The surface this antibody covered was a short helix, the loop leading into it, and a neighbouring stretch of loop and strand. The helix carried two acidic side chains, and several lysines lay nearby. The target was a RES domain-containing protein from Lactobacillaceae, possibly just one domain of it.

Target sequence: MAKNQQMGTNTSLYKPNEVNEKYHDGEETLFYSSLTKKTAKGVIKKRYEHACLIDFSDSKKLSSAIKDELNSKIIVSYQALKPLQ

Starting antibody Fv: VH: DVQLQESGPSLVKPSQTLSLTCSVTGDSITSQGWSWIRKFPGNRLEYMGYVGFSGFLRYNPSLKSRISITRDTSKNQYYLDLNSVTTEDTATYYCANGELEYWGQGTLVTVSA VL: DIVLTQSPATLSVTPGNSVSLSCRASQSVGYSLHWYQQKSHESPRLLIKYADELESGIPSRFRGRGRGTRFRLSINSVETEDFGMYFCQQSKGSPYTFGGGTKLEIK

Structure prediction before any mutation:
Amino acid sequence: MAKNQQMGTNTSLYKPNEVNEKYHDGEETLFYSSLTKKTAKGVIKKRYEHACLIDFSDSKKLSSAIKDELNSKIIVSYQALKPLQ
Amino acid sequence: DVQLQESGPSLVKPSQTLSLTCSVTGDSITSQGWSWIRKFPGNRLEYMGYVGFSGFLRYNPSLKSRISITRDTSKNQYYLDLNSVTTEDTATYYCANGELEYWGQGTLVTVSA
Amino acid sequence: DIVLTQSPATLSVTPGNSVSLSCRASQSVGYSLHWYQQKSHESPRLLIKYADELESGIPSRFRGRGRGTRFRLSINSVETEDFGMYFCQQSKGSPYTFGGGTKLEIK
């Protein structure tokens, strides 16, 4: 199961706000994390108030070791997201 | 900056266990994953295995049950054990981080009767 | 295992000329292909990560390109310190694998 891999990541239940309303479950996005050490593409699986759960199983950039270790899931803040273009 | 240094015996007899230590400085061993790689005579490189930041293990299937990678977070070290060695395990052994960006100097281990 | 085939095995070049090294994967690795240099008696040094991302501190004369199964490393205006072995490595499949290497030597 995907665990919270970063101390201090806020997973408060979803409450709509100006930032999180711009994203949708199922949406593809770019994300960055110090655990992946690069920006990669993933799919928003669940939104929290200030962060979201990303599924990156289809990433072509991230290594098999990182995917195995994180079960291809990571929680990142909305500030760590970038649009695909 | 992250630095890695291999240590251990340079000569191991067949059927024994090859045991190596990688000492890591400049970063906590729990902040990322760490790898063992070896280079055979003739310039062939083989990825041996990985220990992740959480303790997750991934081994090269070619080494099956012979390989064990462990770590000691209090010493900031991780270890390679390769059991039942043969002369075909003679190689230069490297430790490296999980992204293979930083490598140790390498240590030659000869397996000989 | 994903097999990486490097060509040529040896490449002789006069300093100042440019070269291109090839790495071919037995199945798609996406962008998960990396290039290393190893000089005599040294550890491998990462040059290019994820096909085309130049590692910090590596001269801009090194350039990577490719995706999927075909990759190239270019060195514009080879310098004397560039001679040595070059390896490609993939991180898409388990286990990670390396190519057999290309030796770059002075002509």

Every structure and outcome here came from prediction, so the effects on binding are plausible estimates and were never measured. H: and L: mark the antibody's heavy and light chains, numbered sequentially along each, and residues without a prefix belong to the target.

We began with H:Phe56Tyr, in CDR-H2, where the phenylalanine lay against Asp68 and Glu69 of the helix. In simulations of the complex, the variant was predicted to bind far less favorably than the starting design. It had no reliable pose, leaving no contacts to explain why one hydroxyl cost so much.

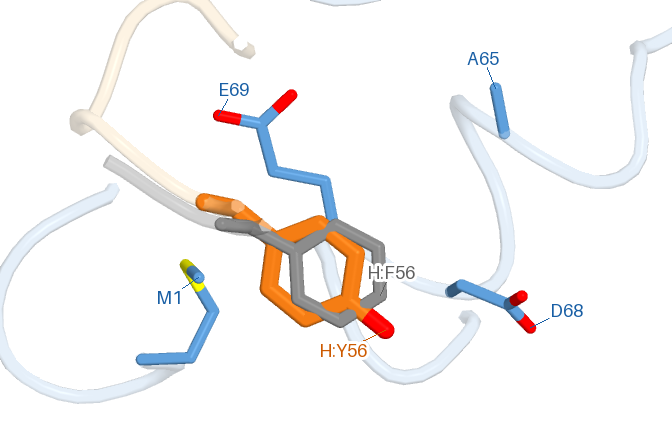
H:Phe56Tyr near Ala65, Asp68 and Glu69, with the old side chain gray, the new one orange and the target's residues blue. The close-ups each come from a single predicted structure, whose polar contacts are dashed; the text follows the consensus of the predictions, so the two can differ.

The next step combined H:Phe56Tyr with L:Ser91Tyr and L:Lys92Glu in CDR-L3. L:Ser91 had rested on Ser63 and shared a backbone hydrogen bond with Ser64, which L:Lys92 only grazed. Once these swaps were introduced, the predicted interaction strengthened, and we carried all three forward. L:Tyr91 kept the serine's contacts and added hydrogen bonds to Ser64 and the backbone of Lys60, while L:Glu92 still only grazed Ser64. Elsewhere, H:Glu101 gained a salt bridge with Lys38, and H:Gln32 left Lys37. Since H:Phe56Tyr alone had fared badly, the light-chain pair probably helped, perhaps through longer reach and a charge better suited to the lysines.

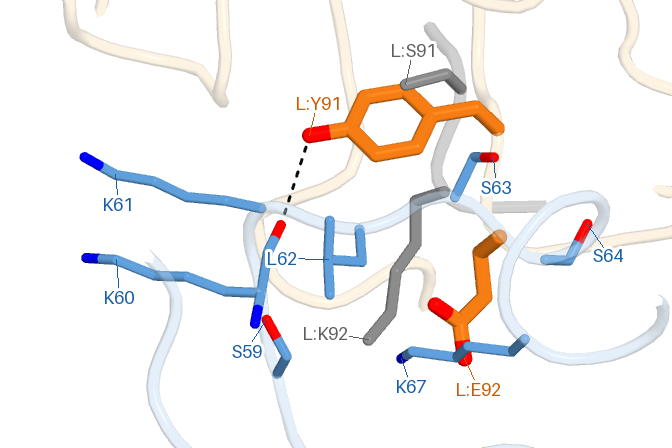
L:Ser91Tyr and L:Lys92Glu beside the target stretch from Ser59 to Ser64.

Then came L:Gly93Asp, at a glycine whose backbone hydrogen-bonded to Ser64. The mutant was expected to bind less avidly than the best design so far. The aspartate hardly reached Ser64, and L:Tyr96 stopped packing on Ser63, although H:Asp27 gained a salt bridge with Lys37. The loop may have needed glycine's flexibility to sit close.

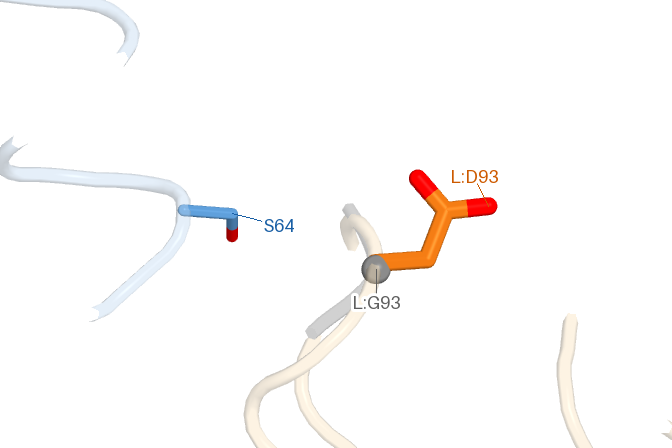
L:Gly93Asp next to Ser64.

We next changed the same glycine with L:Gly93Ala, alongside H:Arg58Lys. The arginine had packed on Ser64 and Ala65, hydrogen-bonded to Ser64 and formed a salt bridge with Asp68. This entry was a large predicted regression from the best design so far, with no dependable pose. Lysine kept the charge but lacked arginine's broad hydrogen-bonding head, though the alanine could equally have been responsible.

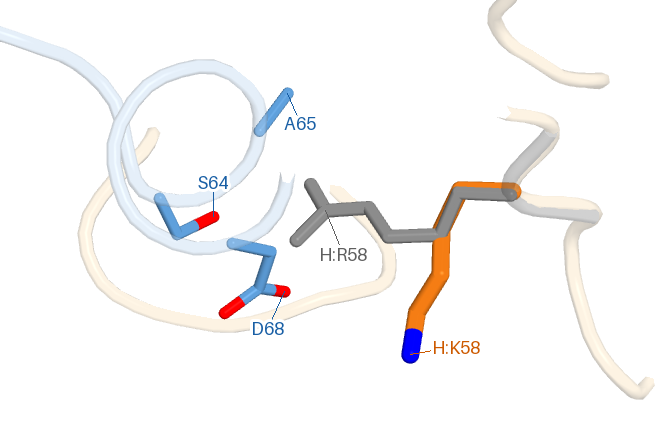
H:Arg58Lys with Ser64, Ala65 and Asp68.

Another step made H:Tyr50Phe, H:Gly52Thr and H:Tyr56Gln. H:Tyr50 had covered Ala65 and hydrogen-bonded to Glu69, H:Gly52 had brushed Glu69, and H:Tyr56 had lain on Asp68 and Glu69. This binder was a much weaker predicted hit, and could not be placed with confidence. Losing a hydroxyl, filling the glycine's space or removing a ring could each have disturbed the fit around Glu69.

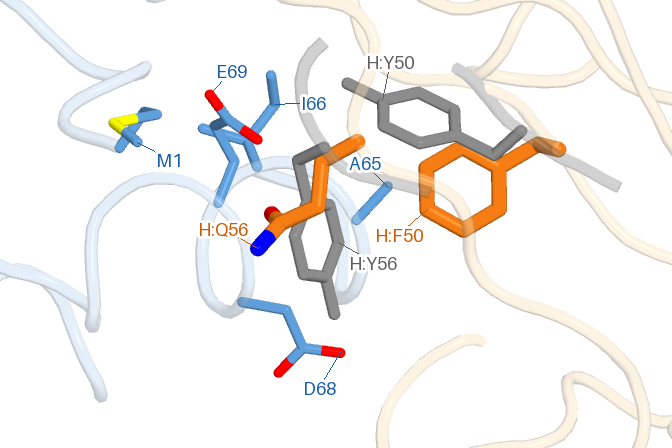
H:Tyr56Gln and H:Tyr50Phe near Ala65, Ile66, Asp68 and Glu69.

We then tried H:Tyr56Ser, H:Arg58Leu and L:Tyr91Val. The first two positions flanked Asp68, and L:Tyr91 touched Lys60, Ser63 and Ser64. In simulations, the variant was predicted to bind far less favorably than the best design so far. No credible pose emerged, plausibly because two rings and a salt bridge had gone at once.

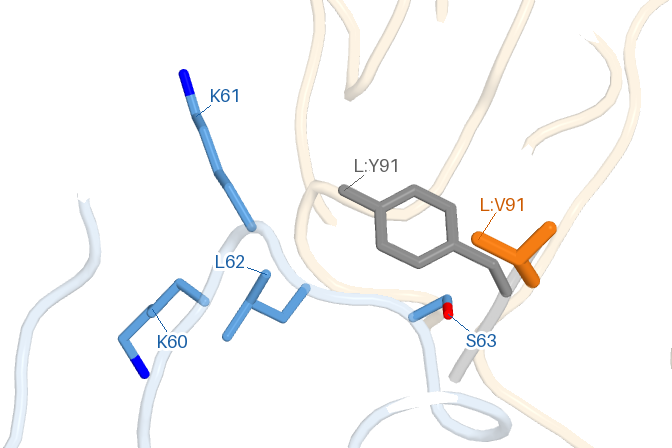
L:Tyr91Val beside Lys60, Lys61, Leu62 and Ser63.

H:Glu99Ser changed a CDR-H3 residue that hydrogen-bonded to Ser63 and packed on Ile66. With this swap, the predicted interaction weakened sharply, and the pose became uncertain. Serine was probably too short to stand in for the glutamate, and it also removed a negative charge near Lys38.

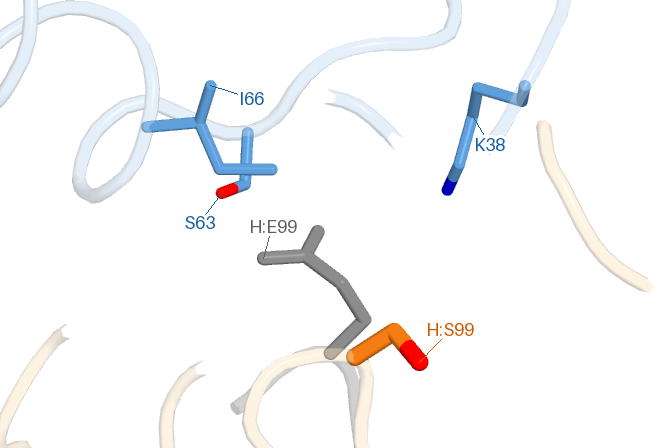
H:Glu99Ser, laid onto the earlier design's pose, with Lys38, Ser63 and Ile66.

The following step paired H:Ser31Tyr with L:Tyr96Trp. The serine, in CDR-H1, had scarcely touched Ser34 and Lys37, while the tyrosine, in CDR-L3, had packed on Ser63 and hydrogen-bonded to it. The mutant was expected to bind more avidly than the best design so far, and took its place.

H:Tyr31 now packed on Ser34 and Lys37, and L:Trp96 covered Ser63 and Ala65 and hydrogen-bonded to Ser64. H:Asp27 and H:Gln32 engaged Lys37, and H:Gln32 made a backbone hydrogen bond with Leu35. The added contact seemed to outweigh hydrogen bonds lost from H:Tyr50 to Glu69 and from L:Tyr91 and L:Gly93 to Ser64, though neither swap could be credited alone.

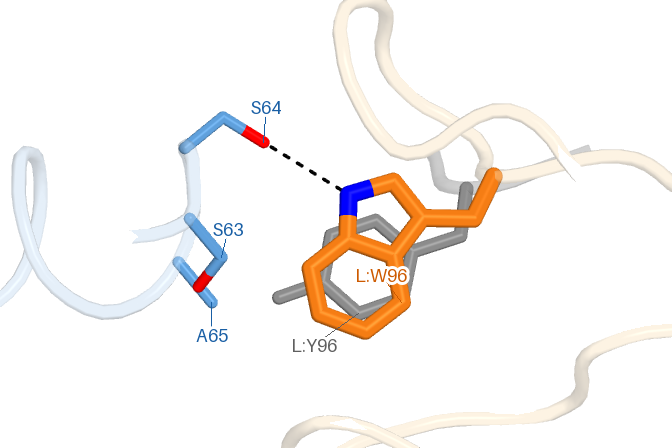
L:Tyr96Trp with Ser63, Ser64 and Ala65.

In CDR-L2, L:Tyr50Arg replaced a ring that rested on Lys61. The entry was a predicted regression from the best design so far. Arginine still packed there, but brought its positive charge close to the lysine's. Repulsion was the likely cause, and both the salt bridge from L:Glu53 to Lys61 and the bond from L:Tyr91 to Lys60 disappeared.

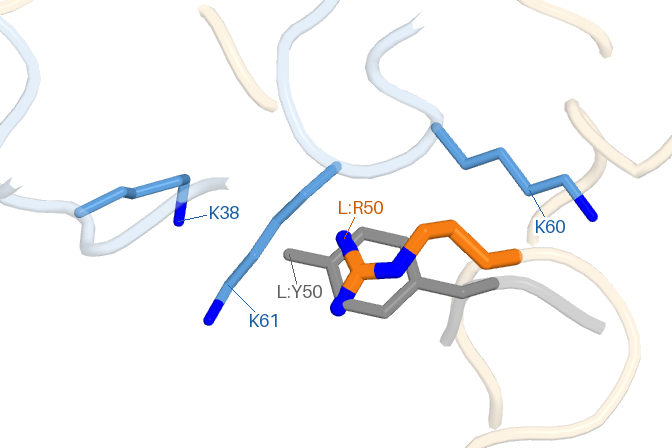
L:Tyr50Arg among Lys38, Lys60 and Lys61.

Next came H:Tyr56Pro, L:Tyr50Phe and L:Glu53Thr, changing the ring over Asp68 and Glu69 along with both partners of Lys61. This binder was a far weaker predicted hit, with no trustworthy pose. Proline might have distorted CDR-H2, and threonine could not form a salt bridge, but the effects were inseparable.

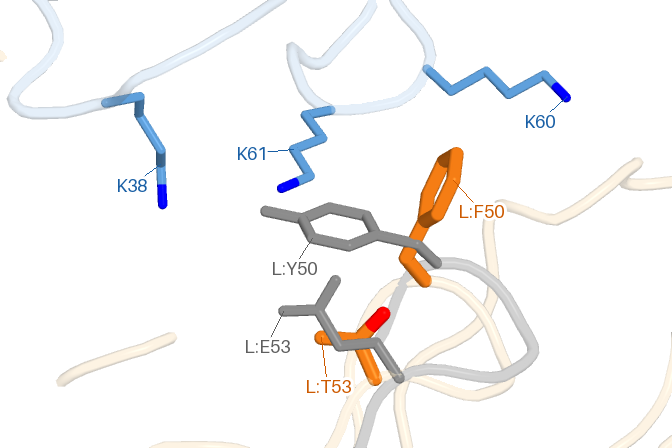
L:Tyr50Phe and L:Glu53Thr near Lys38, Lys60 and Lys61.

We returned to CDR-H2 with H:Phe53His, H:Ser54Arg and H:Arg58Thr. H:Phe53 had packed on Leu35, Glu69 and Leu70, both it and H:Ser54 had hydrogen-bonded to Glu69, and H:Arg58 had held Ser64, Ala65 and Asp68. In simulations, the variant was predicted to bind much less favorably than the best design so far and found no convincing pose. An arginine near Glu69 evidently did not make up for the changes, which included a more polar ring against the leucines and no charged partner at H:58.

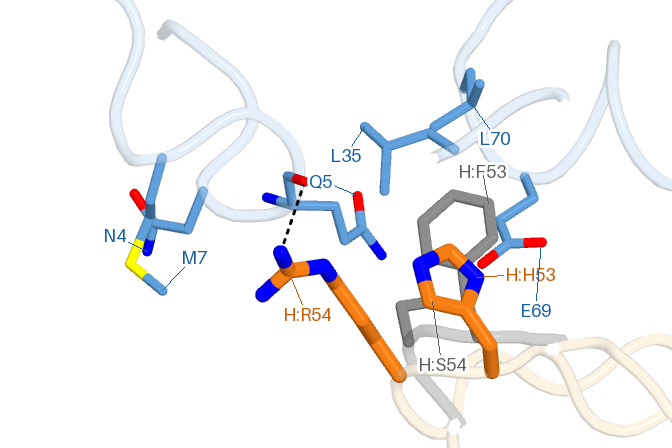
H:Phe53His and H:Ser54Arg near Leu35, Glu69 and Leu70.

H:Tyr31Ser and H:Gln32Arg followed. The tyrosine had lain on Ser34 and Lys37, and the glutamine had packed on Lys37 and bonded to the Leu35 backbone. Once both were introduced, the modelled interaction weakened. Serine made only glancing contact, and arginine put like charge beside Lys37. H:Asp27 lost its salt bridge, and H:Glu99 lost contacts with Lys38 and Ser63. Reduced packing and repulsion may both have contributed.

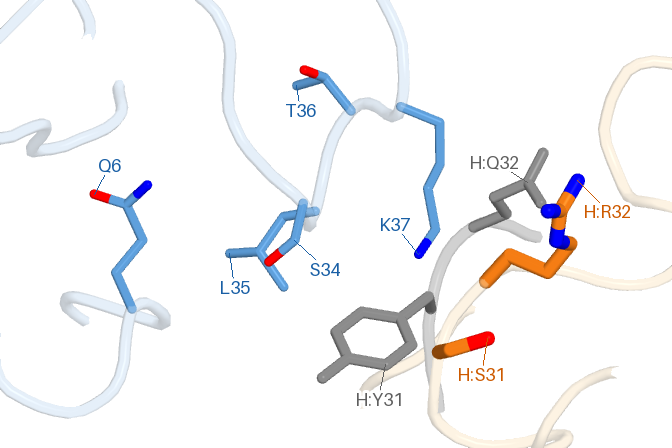
H:Tyr31Ser and H:Gln32Arg beside Ser34, Leu35, Thr36 and Lys37.

H:Phe53Tyr added a hydroxyl to the ring lying on Leu35, Glu69 and Leu70. The mutant was expected to bind far less avidly than the best design so far. The ring kept its contacts and H:Tyr50 regained its bond to Glu69, but H:Tyr31 left Ser34, and H:Gln32 left Leu35 and Lys37. A polar tip beside the leucines may have unsettled the neighbouring CDR-H1, though the ring's own contacts did not explain so large a drop.

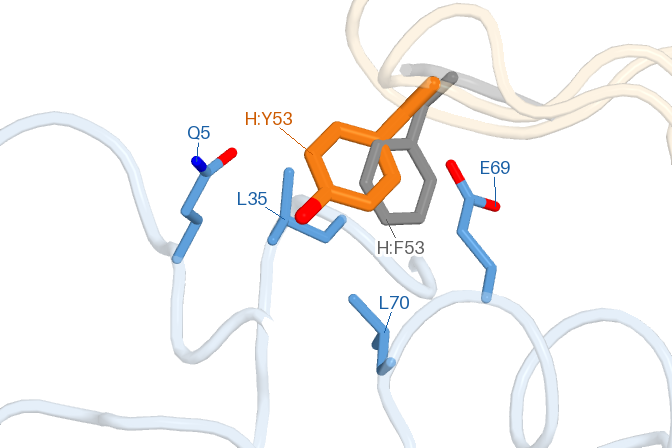
H:Phe53Tyr with Gln5, Leu35, Glu69 and Leu70.

We then combined H:Gly52Ser, at the glycine skimming Glu69, with L:Tyr50Phe, at the ring on Lys61. This entry was a large predicted regression, and its pose was unresolved. Either crowding in CDR-H2 or the missing hydroxyl near the lysines could have been the cause. Each position had also changed in an earlier variant that fared poorly, but neither swap had been tested alone.

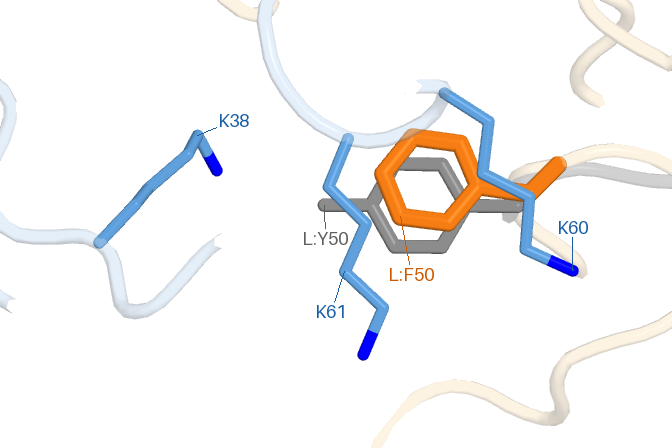
L:Tyr50Phe, laid onto the earlier design's pose, with Lys38, Lys60 and Lys61.

H:Glu99Ser came up again, now in a design where the glutamate packed on Lys38 and hydrogen-bonded to Ser63. This binder was a weaker predicted hit than the best design so far. Serine only just reached Lys38 and made no bond to Ser63. The penalty was smaller than before, but both results suggested a need for glutamate's length or charge.

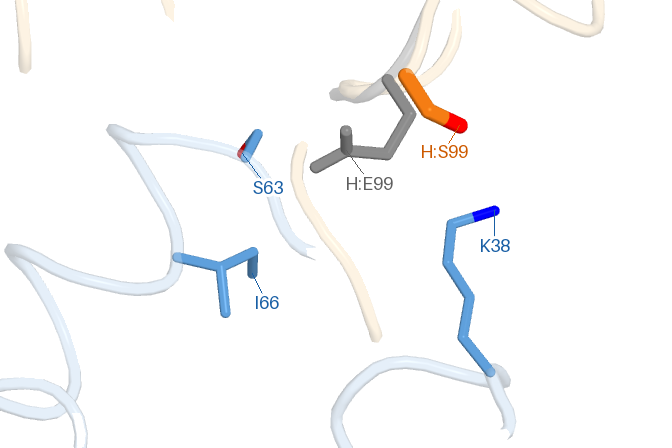
H:Glu99Ser near Lys38, Ser63 and Ile66.

L:Trp96Phe changed the ring that covered Ser63 and Ala65 and hydrogen-bonded to Ser64. In simulations, the variant was predicted to bind more favorably than the best design so far, and we kept it. Phenylalanine preserved the packing without the hydrogen bond. H:Arg58 lost its bond to the Ser64 backbone, but L:Tyr91 recovered its own, H:Tyr50 bonded to Glu69 again, and H:Tyr31 reached Met7. The smaller ring probably let its neighbours settle closer to the helix.

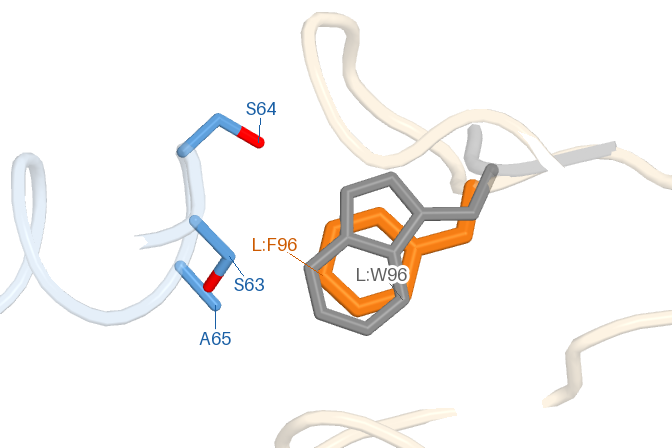
L:Trp96Phe with Ser63, Ser64 and Ala65.

We also tried H:Phe53Tyr with H:Tyr56Phe, exchanging the ring on Leu35, Glu69 and Leu70 for the type that lay on Asp68 and Glu69, and vice versa. With these swaps, the predicted interaction weakened. Both rings kept their contacts, H:Tyr53 bonded to the backbone of Lys3, and H:Glu99 gained a salt bridge with Lys38 and packing on Ile66. However, H:Tyr31 lost Met7, Ser34 and Lys37. As before, tyrosine at H:53 coincided with a looser CDR-H1, making it the likelier cause.

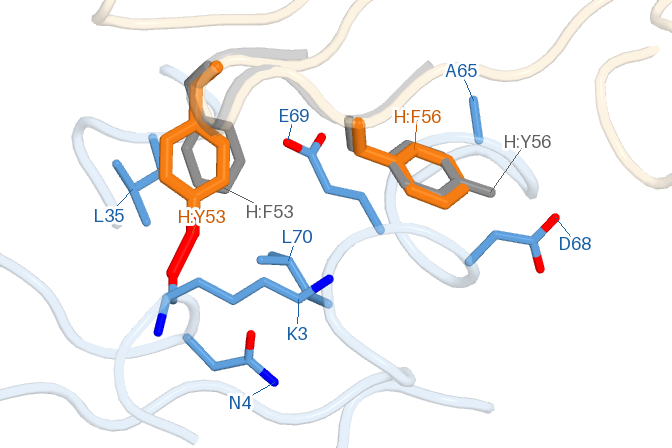
H:Phe53Tyr and H:Tyr56Phe near Lys3, Leu35, Asp68, Glu69 and Leu70.

The best design overall was therefore the one from the L:Trp96Phe step. Relative to the start, it carried H:Ser31Tyr, H:Phe56Tyr, L:Ser91Tyr, L:Lys92Glu and L:Tyr96Phe. It was predicted to bind far better, with a confidently modelled interface.

Final antibody Fv: VH: DVQLQESGPSLVKPSQTLSLTCSVTGDSITYQGWSWIRKFPGNRLEYMGYVGFSGYLRYNPSLKSRISITRDTSKNQYYLDLNSVTTEDTATYYCANGELEYWGQGTLVTVSA VL: DIVLTQSPATLSVTPGNSVSLSCRASQSVGYSLHWYQQKSHESPRLLIKYADELESGIPSRFRGRGRGTRFRLSINSVETEDFGMYFCQQYEGSPFTFGGGTKLEIK

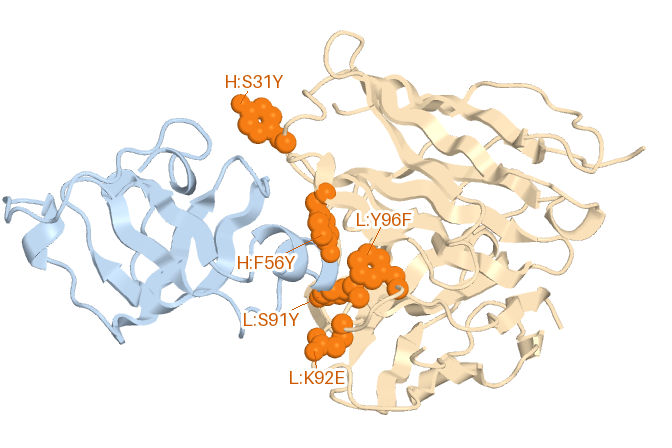
The whole final complex, with the target pale blue, the binder pale orange and the side chains that differ from the start as orange spheres.

So what did this target want? On the helix, the predictions favored a nonpolar ring at H:53 against Leu35 and Leu70, with H:Tyr50 and H:Ser54 hydrogen-bonding to Glu69. H:Tyr56 lay over the acidic pair and H:Arg58 bridged to Asp68, although the tyrosine helped, if at all, only in company, and the arginine was never changed alone.

Around Ser63 and Ser64, they favored the long, acidic H:Glu99, a tyrosine at L:91 reaching Lys60, glycine at L:93, and phenylalanine over tryptophan at L:96. For the lysines, they favored rings and carboxylates: H:Tyr31 and H:Asp27 at Lys37, H:Glu101 at Lys38, and L:Tyr50 and L:Glu53 at Lys61.

The predictions argued against positive charge beside those lysines, a hydroxyl on the H:53 ring, serine at H:99 and aspartate at L:93. Every variant that replaced H:Gly52 or H:Arg58, or left H:56 without an aromatic ring, also fared far worse in the models, though always with other swaps present.